# Side-chain swaps in a minibinder against DNA-deoxyinosine glycosylase

The starting design is a 65-residue, three-helix minibinder set against a bacterial DNA-deoxyinosine glycosylase. Every structure here is computed, and every outcome comes from comparing predicted interfaces rather than from measurement.

Target sequence: MTLSTRPSVPESGGRLYGFPPAADANARVLILGSMPSEASLKAGAYYAHPRNRFWPVMGELLGFAPDSPYAERIQALKDHRIALWDTIGSCERTGSLDSAILRPEVNPLGDFLAAHSGIRLVCLNGSMSEKMWRTFALPQIDESQRASIRALRMPSTSPANARWRLEDLARVWGDALLPMLSPGL

Starting design: QPSEDPDEAFDEFMAAFEAEYGPENPSSGLNYDLDNPETLVIFLQFFMAEMEQLYGDEDDDDFGN

Predicted structure:
């Protein structure tokens, strides 16, 4: 791979804000992404890109139809003590490259995890999310709590993932999530 | 050729970026360390711009949530 001599910062096209965390106080698992897609921002809903396999995977694991109403899908996650959030809370986008992340502001994940001290597992939805966790999130987390949290990089549910079949994604995600689900745990 | 797996594409691009601009290649003069938050921001912007160019116009959200 050949890179240019120096990277450059694109000009801003405006500021975008991600979603608040979707969590109950009793959460045991946090599923953490990087930043909502354009489709998700337009819909006002986590993982709303029609080809993102997040909801099909969760529906298979938790027993809901992926096309059920959004509020019901979110409640199913909460009922299983699963929280959702993203690492980037806001950023600027270029006017011509709406997917670019410019001047990001990181969510206060340290405060969130301190307020949700039952979280023992963080599932990182893809390599970008895992790198963001390691560099942006870990420094915010108290050392004693950091030691109590297991972080797992999960195969991305993103539409770009042409390699993974849905059943294989569900198997890998299920292996991580199912041992953590209430009420048996 | 970019990978059909976005996780592999990200990892490969990160490795190439570090090889070109990291502290082990003084010819760039940049000494970028991707464990540094400000440097990671630069990398992410470059990665997203490159992926947009390679994966095309109709699906800019492929790497977002």
């Amino acid at each position: 791979m050949t890179l240019s001599t120096r990277p450059s910062v694109p000009e801003s096209g405006g500021r975008l804000y991600g979603f608040p965390p979707a969590a109950d106080a009793n959460a045991r698992v946090l599923i953490l992404g990087s930043m909502p897609s354009e489709a998700s921002l337009k819909a006002g809903a986590y993982y709303a890109h029609p080809r993102n396999r997040f909801w099909p995977v969760m529906g298979e694991l938790l027993g809901f139809a992926p096309d059920s109403p959004y509020a019901e899908r979110i409640q199913a996650l909460k009922d299983h003590r699963i929280a959702l959030w993203d690492t980037i809370g806001s950023c600027e986008r270029t006017g011509s490259l709406d997917s670019a992340i410019l001047r990001p502001e990181v969510n206060p994940l340290g405060d969130f995890l301190a307020a949700h001290s039952g979280i023992r597992l963080v599932c990182l939805n893809g390599s970008m999310s895992e790198k963001m966790w390691r560099t942006f999130a870990l420094p915010q987390i108290d050392e004693s709590q950091r030691a109590s949290i297991r972080a797992l990089r999960m195969p991305s549910t993103s539409p770009a993932n042409a390699r993974w079949r849905l059943e294989d994604l569900a198997r890998v995600w299920g292996d991580a999530l199912l041992p953590m689900l209430s009420p048996g745990l | 050729q970019p990978s059909e797996d976005p996780d592999e594409a990200f990892d490969e691009f990160m490795a190439a970026f570090e090889a070109e601009y990291g502290p082990e290649n003084p010819s760039s003069g940049l000494n970028y360390d991707l464990d540094n938050p400000e440097t990671l921001v630069i990398f992410l912007q470059f990665f997203m711009a490159e992926m947009e160019q390679l994966y095309g116009d109709e699906d800019d959200d492929d790497f977002g949530n």

On the binder's first helix, D7, F10 and D11 gather around target S127. The second helix lays P37, L40, V41 and L44 on a largely hydrophobic patch that includes target M128, M132, T135 and F136. Between these helices, binder D35 forms a salt bridge with target K131. The acidic third helix reaches target E38, R51 and A160, and the binder's last residue, N65, hydrogen bonds with target M35 and D86.

Each candidate is built from and compared with the incumbent, the best design so far.

Candidate 1. According to the prediction, F17V+S28E+D62V makes the binder far worse at holding the target. In the incumbent, first-helix F17 rests on target L3, loop residue S28 has no lasting contact, and third-helix D62 lies against target A160 while its backbone bonds to target S158. The variant has no reliable pose. Valine may be too short to replace the F17 ring, but the three effects cannot be separated.

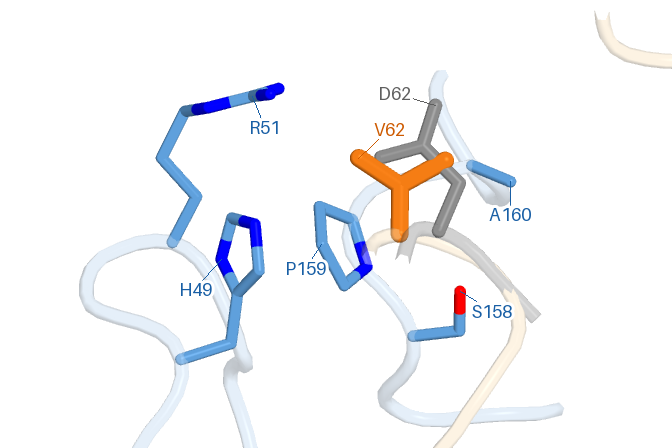
D62V is shown with the old side chain in gray, the new one in orange, and target H49, R51, S158, P159 and A160 in blue. In every panel, a dashed line is a polar contact in that particular model; the text goes by what most predictions agree on, which may be fewer bonds.

Candidate 2. What F10Y+D35Y does to predicted binding is reduce it sharply. Binder F10 normally nestles against target S127, M128 and K131, while binder D35 pairs with that same lysine. One swap adds a hydroxyl to a packed ring and the other removes a salt bridge. Either could explain why the variant cannot be placed with confidence.

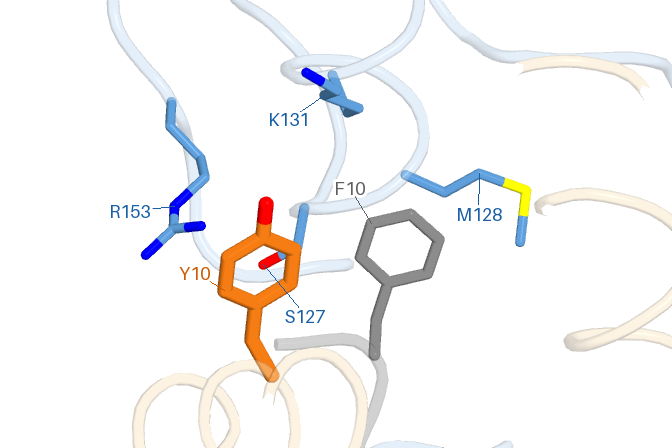
F10Y is overlaid on the earlier pose, beside target S127, M128, K131 and R153.

Candidate 3. The A16I+L34P variant's modelled grip on the target is far looser than before. First-helix A16 only grazes target M1 and L3, whereas loop residue L34 hydrogen bonds to target K131 through its backbone. Proline restricts backbone shape and might distort this loop, though the bulkier isoleucine could also matter. No dependable pose emerges to settle the question.

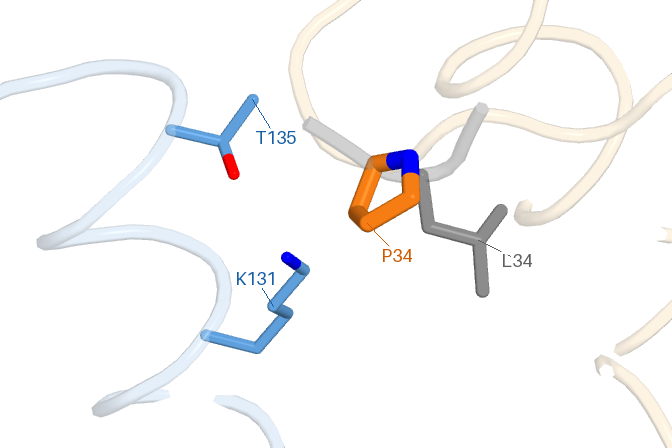
L34P is overlaid on the earlier pose, near target K131 and T135.

Candidate 4. The prediction has D60R making the binder much worse at holding the target. Third-helix D60 sits near the like charge of target E38, so reversing its charge looks attractive on paper. Yet the variant finds no convincing placement. Arginine may be too large for this spot, but the contacts do not explain the loss.

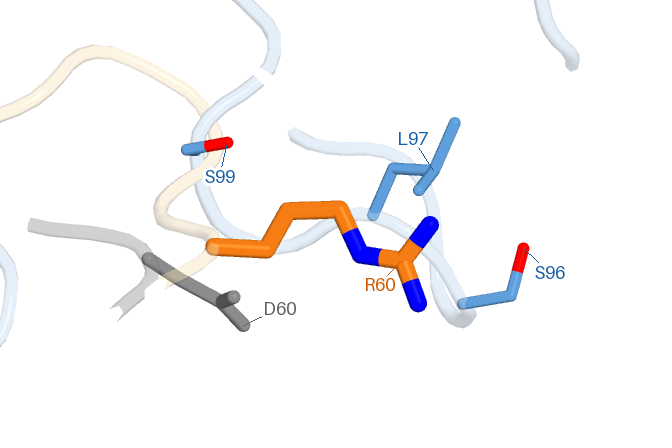
D60R is overlaid on the earlier pose, with target S96, L97 and S99.

Candidate 5. The effect of L40K+I42S on computed binding is a large drop. On the second helix, L40 packs against target K131, T135 and F136, while I42 has no regular partner. The variant's pose is uncertain. Lysine at position 40 is the likelier cause, since it would bring a positive charge into a greasy patch next to another lysine.

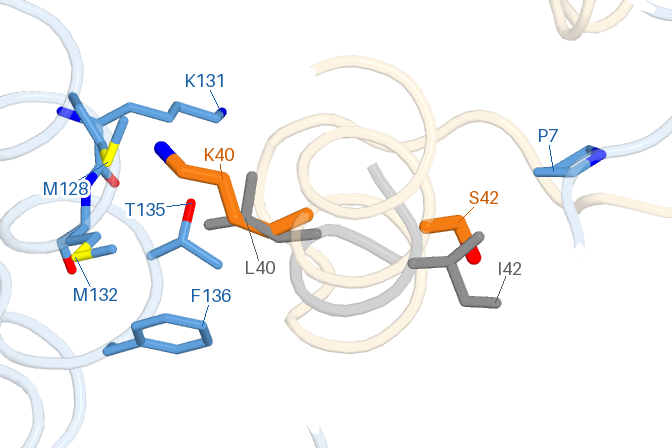
L40K+I42S is overlaid on the earlier pose, with target residues including M128, K131, M132, T135 and F136.

Candidate 6. With L34D+F46Y+D61N, the predicted grip is much looser than the incumbent's. In the binder's loop, D34 gains a salt bridge to target K131, but second-helix Y46 loses the phenylalanine's contact with target P7. Third-helix N61 only brushes target A160, giving up the aspartate's hydrogen bonds to the backbone of target E38 and A39. Binder D59 also trades its salt bridge with target R51 for a backbone bond to target H49. The losses apparently outweigh the gains.

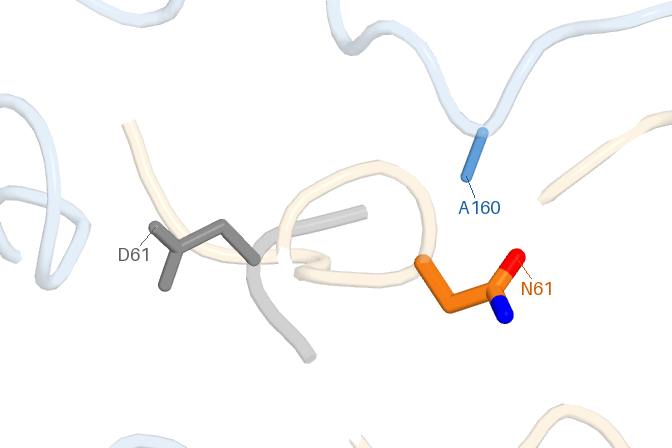
D61N is shown near target A160, with the old binder laid onto the new pose.

Candidate 7. According to the prediction, S3P+T39D makes the binder better at holding the target. Neither original residue has a steady contact. Afterward, P3 in the opening loop lightly touches target A160, binder E4 settles against target A162, and second-helix D39 still has no partner. Proline may steady the loop, and aspartate often suits the start of a helix, but neither effect is isolated. This candidate becomes the incumbent.

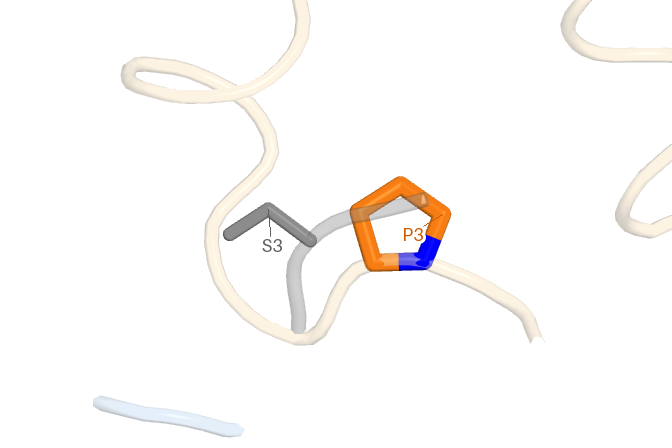
S3P is shown with no target residue close enough to draw.

Candidate 8. What L30Q does to expected binding is reduce it greatly. Loop residue L30 just grazes target R6, whereas glutamine keeps no steady contact and the binder adopts a different pose. So faint a contact hardly explains the result; the leucine may instead help shape the binder's own loop.

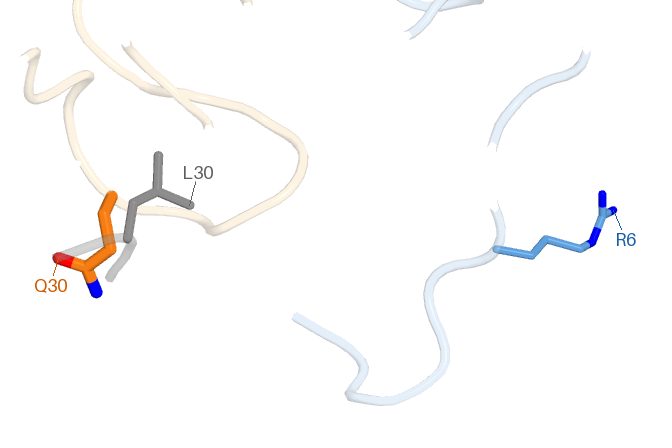
L30Q is shown with target R6.

Candidate 9. The F13P+Y21V+E50Q variant's computed grip is far looser than before. In the incumbent, first-helix F13 and Y21 both lie against target L3, F13 also meets target M1, and second-helix E50 hydrogen bonds to target S4. No trustworthy pose remains. Proline inside a helix and the loss of two aromatic rings are both plausible causes.

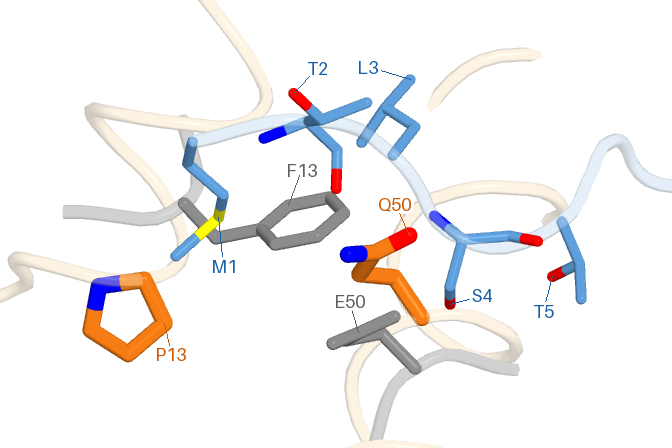
F13P+E50Q is overlaid on the earlier pose, beside target M1 through T5.

Candidate 10. In the prediction, N36H+F47I leaves the binder far less able to hold the target. Loop residue N36 only skims target T135, while second-helix F47 leans on target M128. The variant cannot be positioned reliably. Shorter, branched isoleucine may fail to cover the methionine as the ring does, although the histidine could contribute.

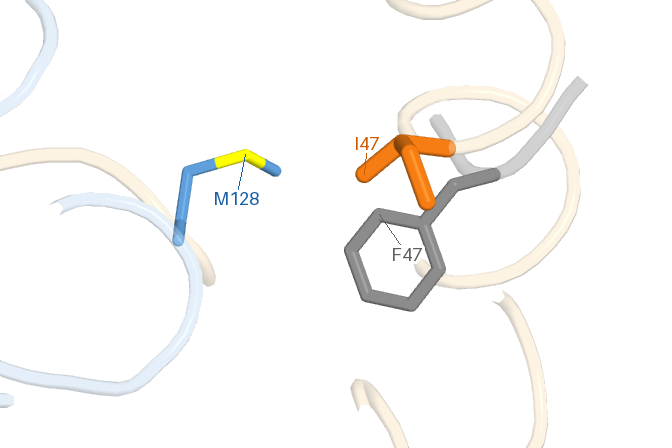
F47I is shown with target M128.

Candidate 11. What D11E does to predicted binding is essentially nothing. The longer acid on the first helix keeps its hydrogen bond to target S127 and now packs against it, but loses the salt bridge with target R153. Binder D7 takes over that bridge while giving up a backbone bond to target S127, and binder M48 gains contact with target I101. These exchanges seem to cancel, and the incumbent keeps D11.

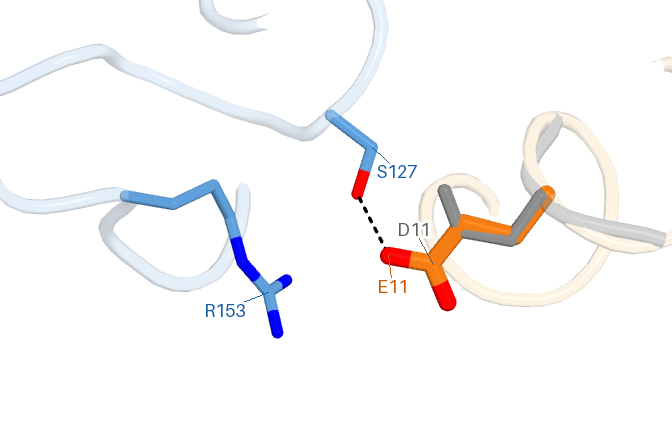
D11E is shown with target S127 and R153.

Candidate 12. The D7Y variant's modelled grip is much looser than before. First-helix D7 fits against target G126 and S127 and hydrogen bonds to the backbone of target S127 and S156. With tyrosine, no credible pose appears. A small carboxylate suits a close approach to backbone amides, and a large ring probably cannot match its fit or its bonds.

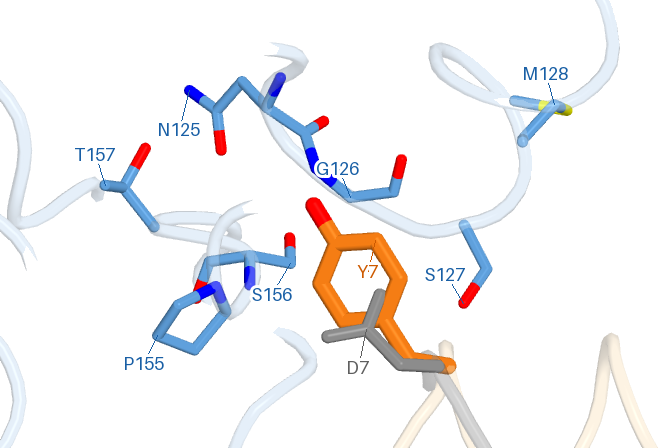
D7Y is overlaid on the earlier pose, among target residues including G126, S127 and S156.

Candidate 13. According to the prediction, D35Y makes the binder far worse at holding the target. The swap removes the loop's negative partner for target K131, and the variant has no settled placement, suggesting that this salt bridge is an anchor. D35Y alone could therefore account for candidate 2, leaving the effect of F10Y unknown.

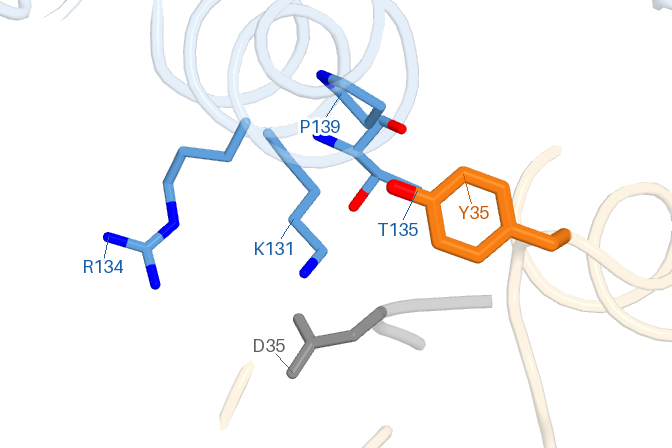
D35Y is overlaid on the earlier pose, near target K131, R134, T135 and P139.

Candidate 14. The effect of F10A+L44V+M48E on computed binding is a steep fall. First-helix F10 and second-helix L44 and M48 all press on target M128, and L44 also reaches target M132 and F136. The variant yields no reliable complex. Shrinking two side chains and charging the third probably dismantles this hydrophobic cluster, though each swap's share is unknown.

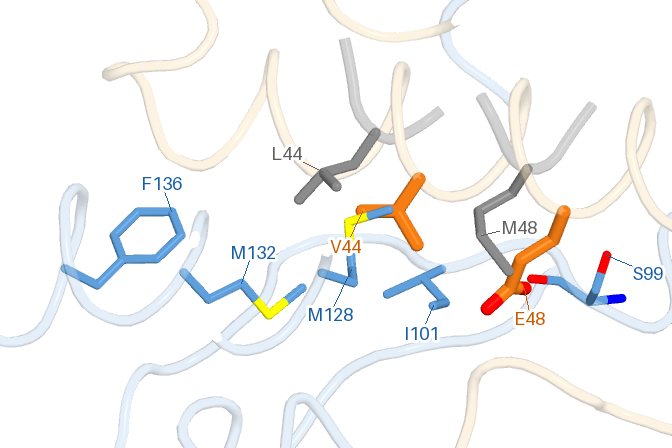
L44V+M48E is shown with target S99, I101, M128, M132 and F136.

Candidate 15. The D59A variant's predicted grip is tighter than before. In the incumbent, third-helix D59 only brushes target H49 and R51, and alanine touches target S99 just as lightly. Elsewhere, binder L30 and Q45 gain packing with target L3 and L102, respectively, and binder F46 moves from target P7 to M1, while binder E4 and F13 lose some packing. The local contacts do not explain the gain, but alanine may stabilize a helix crowded with acids. D59A joins the incumbent.

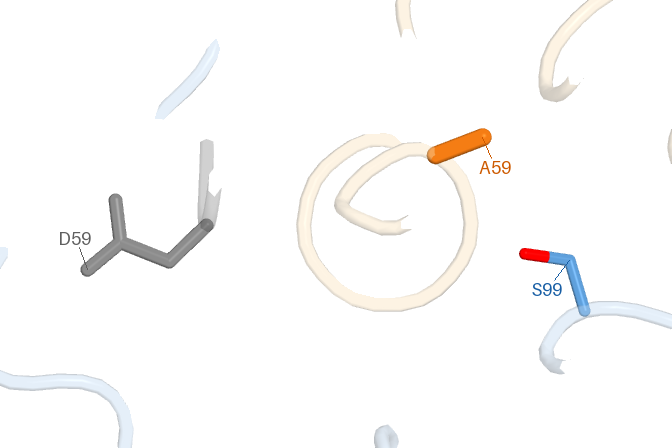
D59A is shown near target S99, with the old binder laid onto the new pose.

Candidate 16. The prediction has E4D+D5L making the binder much worse at holding the target. In the opening loop, E4 bonds backbone to backbone with target A162 and R163, and D5 forms a salt bridge with that arginine. The variant's placement is unresolved. Leucine cannot keep the charge pair, and aspartate may alter the loop's shape, so either could be responsible.

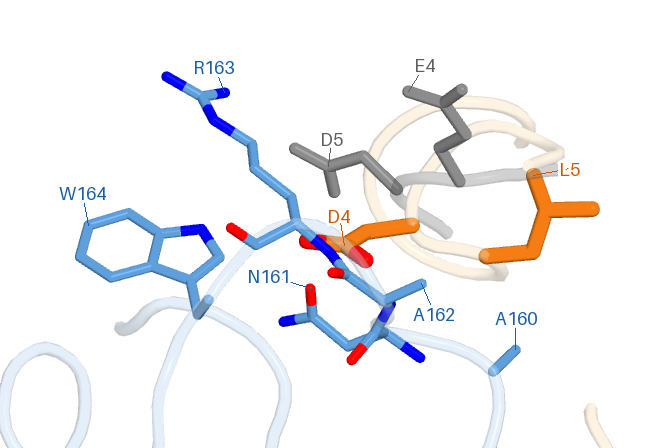
E4D+D5L is overlaid on the earlier pose, beside target A160 through W164.

Candidate 17. What A49G+D60A+D62I does to predicted binding is improve it. Second-helix position 49 loses only faint contacts with target M1 and L97. On the third helix, A60 still rests on target S99 and escapes the like charge of target E38, at the cost of hydrogen bonds and a salt bridge with target R93. Binder I62 keeps the aspartate's backbone bond to target S158 and its packing against target A160. Binder D61 and F63 gain hydrogen bonds to target E38 and S34, respectively, while binder L30 loses contacts. Reduced charge repulsion may explain the gain, though no single swap can be credited. All three are kept.

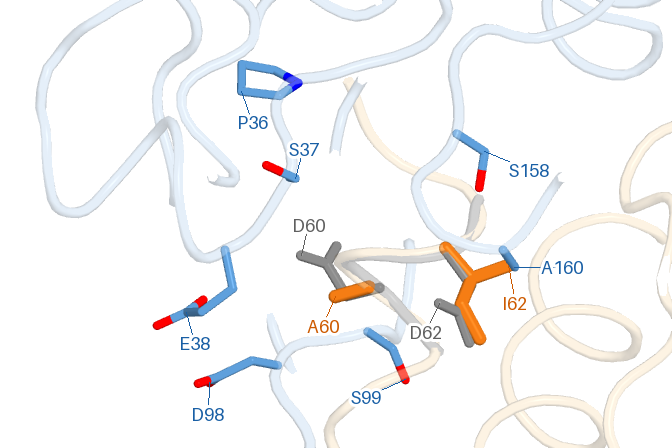
D60A+D62I is shown with target residues including S37, E38, S99, S158 and A160.

The best design overall is candidate 17, which carries S3P+T39D+A49G+D59A+D60A+D62I and is predicted to bind far better than the start.

Final design: QPPEDPDEAFDEFMAAFEAEYGPENPSSGLNYDLDNPEDLVIFLQFFMGEMEQLYGDEAADIFGN

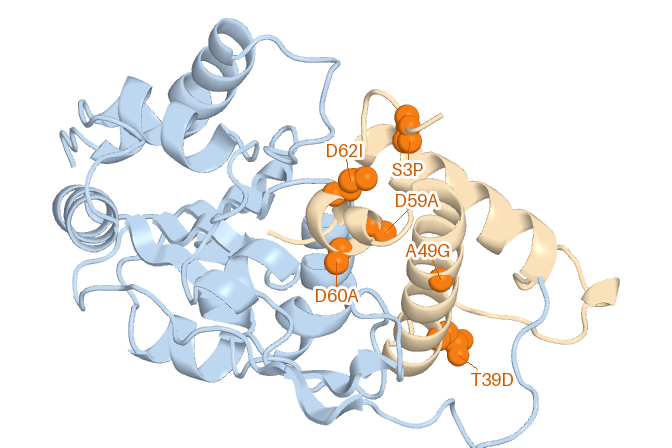
The final complex shows the target in pale blue and the binder in pale orange, with side chains that differ from the start as orange spheres.

The predictions favor a binder that covers target M128, M132 and F136 with large hydrophobic side chains, here F10, L40, L44 and F47, with M48 alongside, although these positions are only tested in combination. Around that core they favor well-placed acids: D7 against the backbone of target S127 and S156, and D35 beside target K131, both supported by single swaps. Binder D5 and D61 appear useful on weaker evidence, and position 11 accepts either aspartate or glutamate.

Elsewhere, the predictions favor a less acidic third helix, with alanine at binder position 59 and, as part of a group, alanine at 60 and isoleucine at 62. They also favor the P3 and D39 pair and keeping L30. They disfavor tyrosine at 7 or 35, glutamine at 30, arginine at 60, and combinations that shrink or charge the hydrophobic core or put proline at 13 or 34.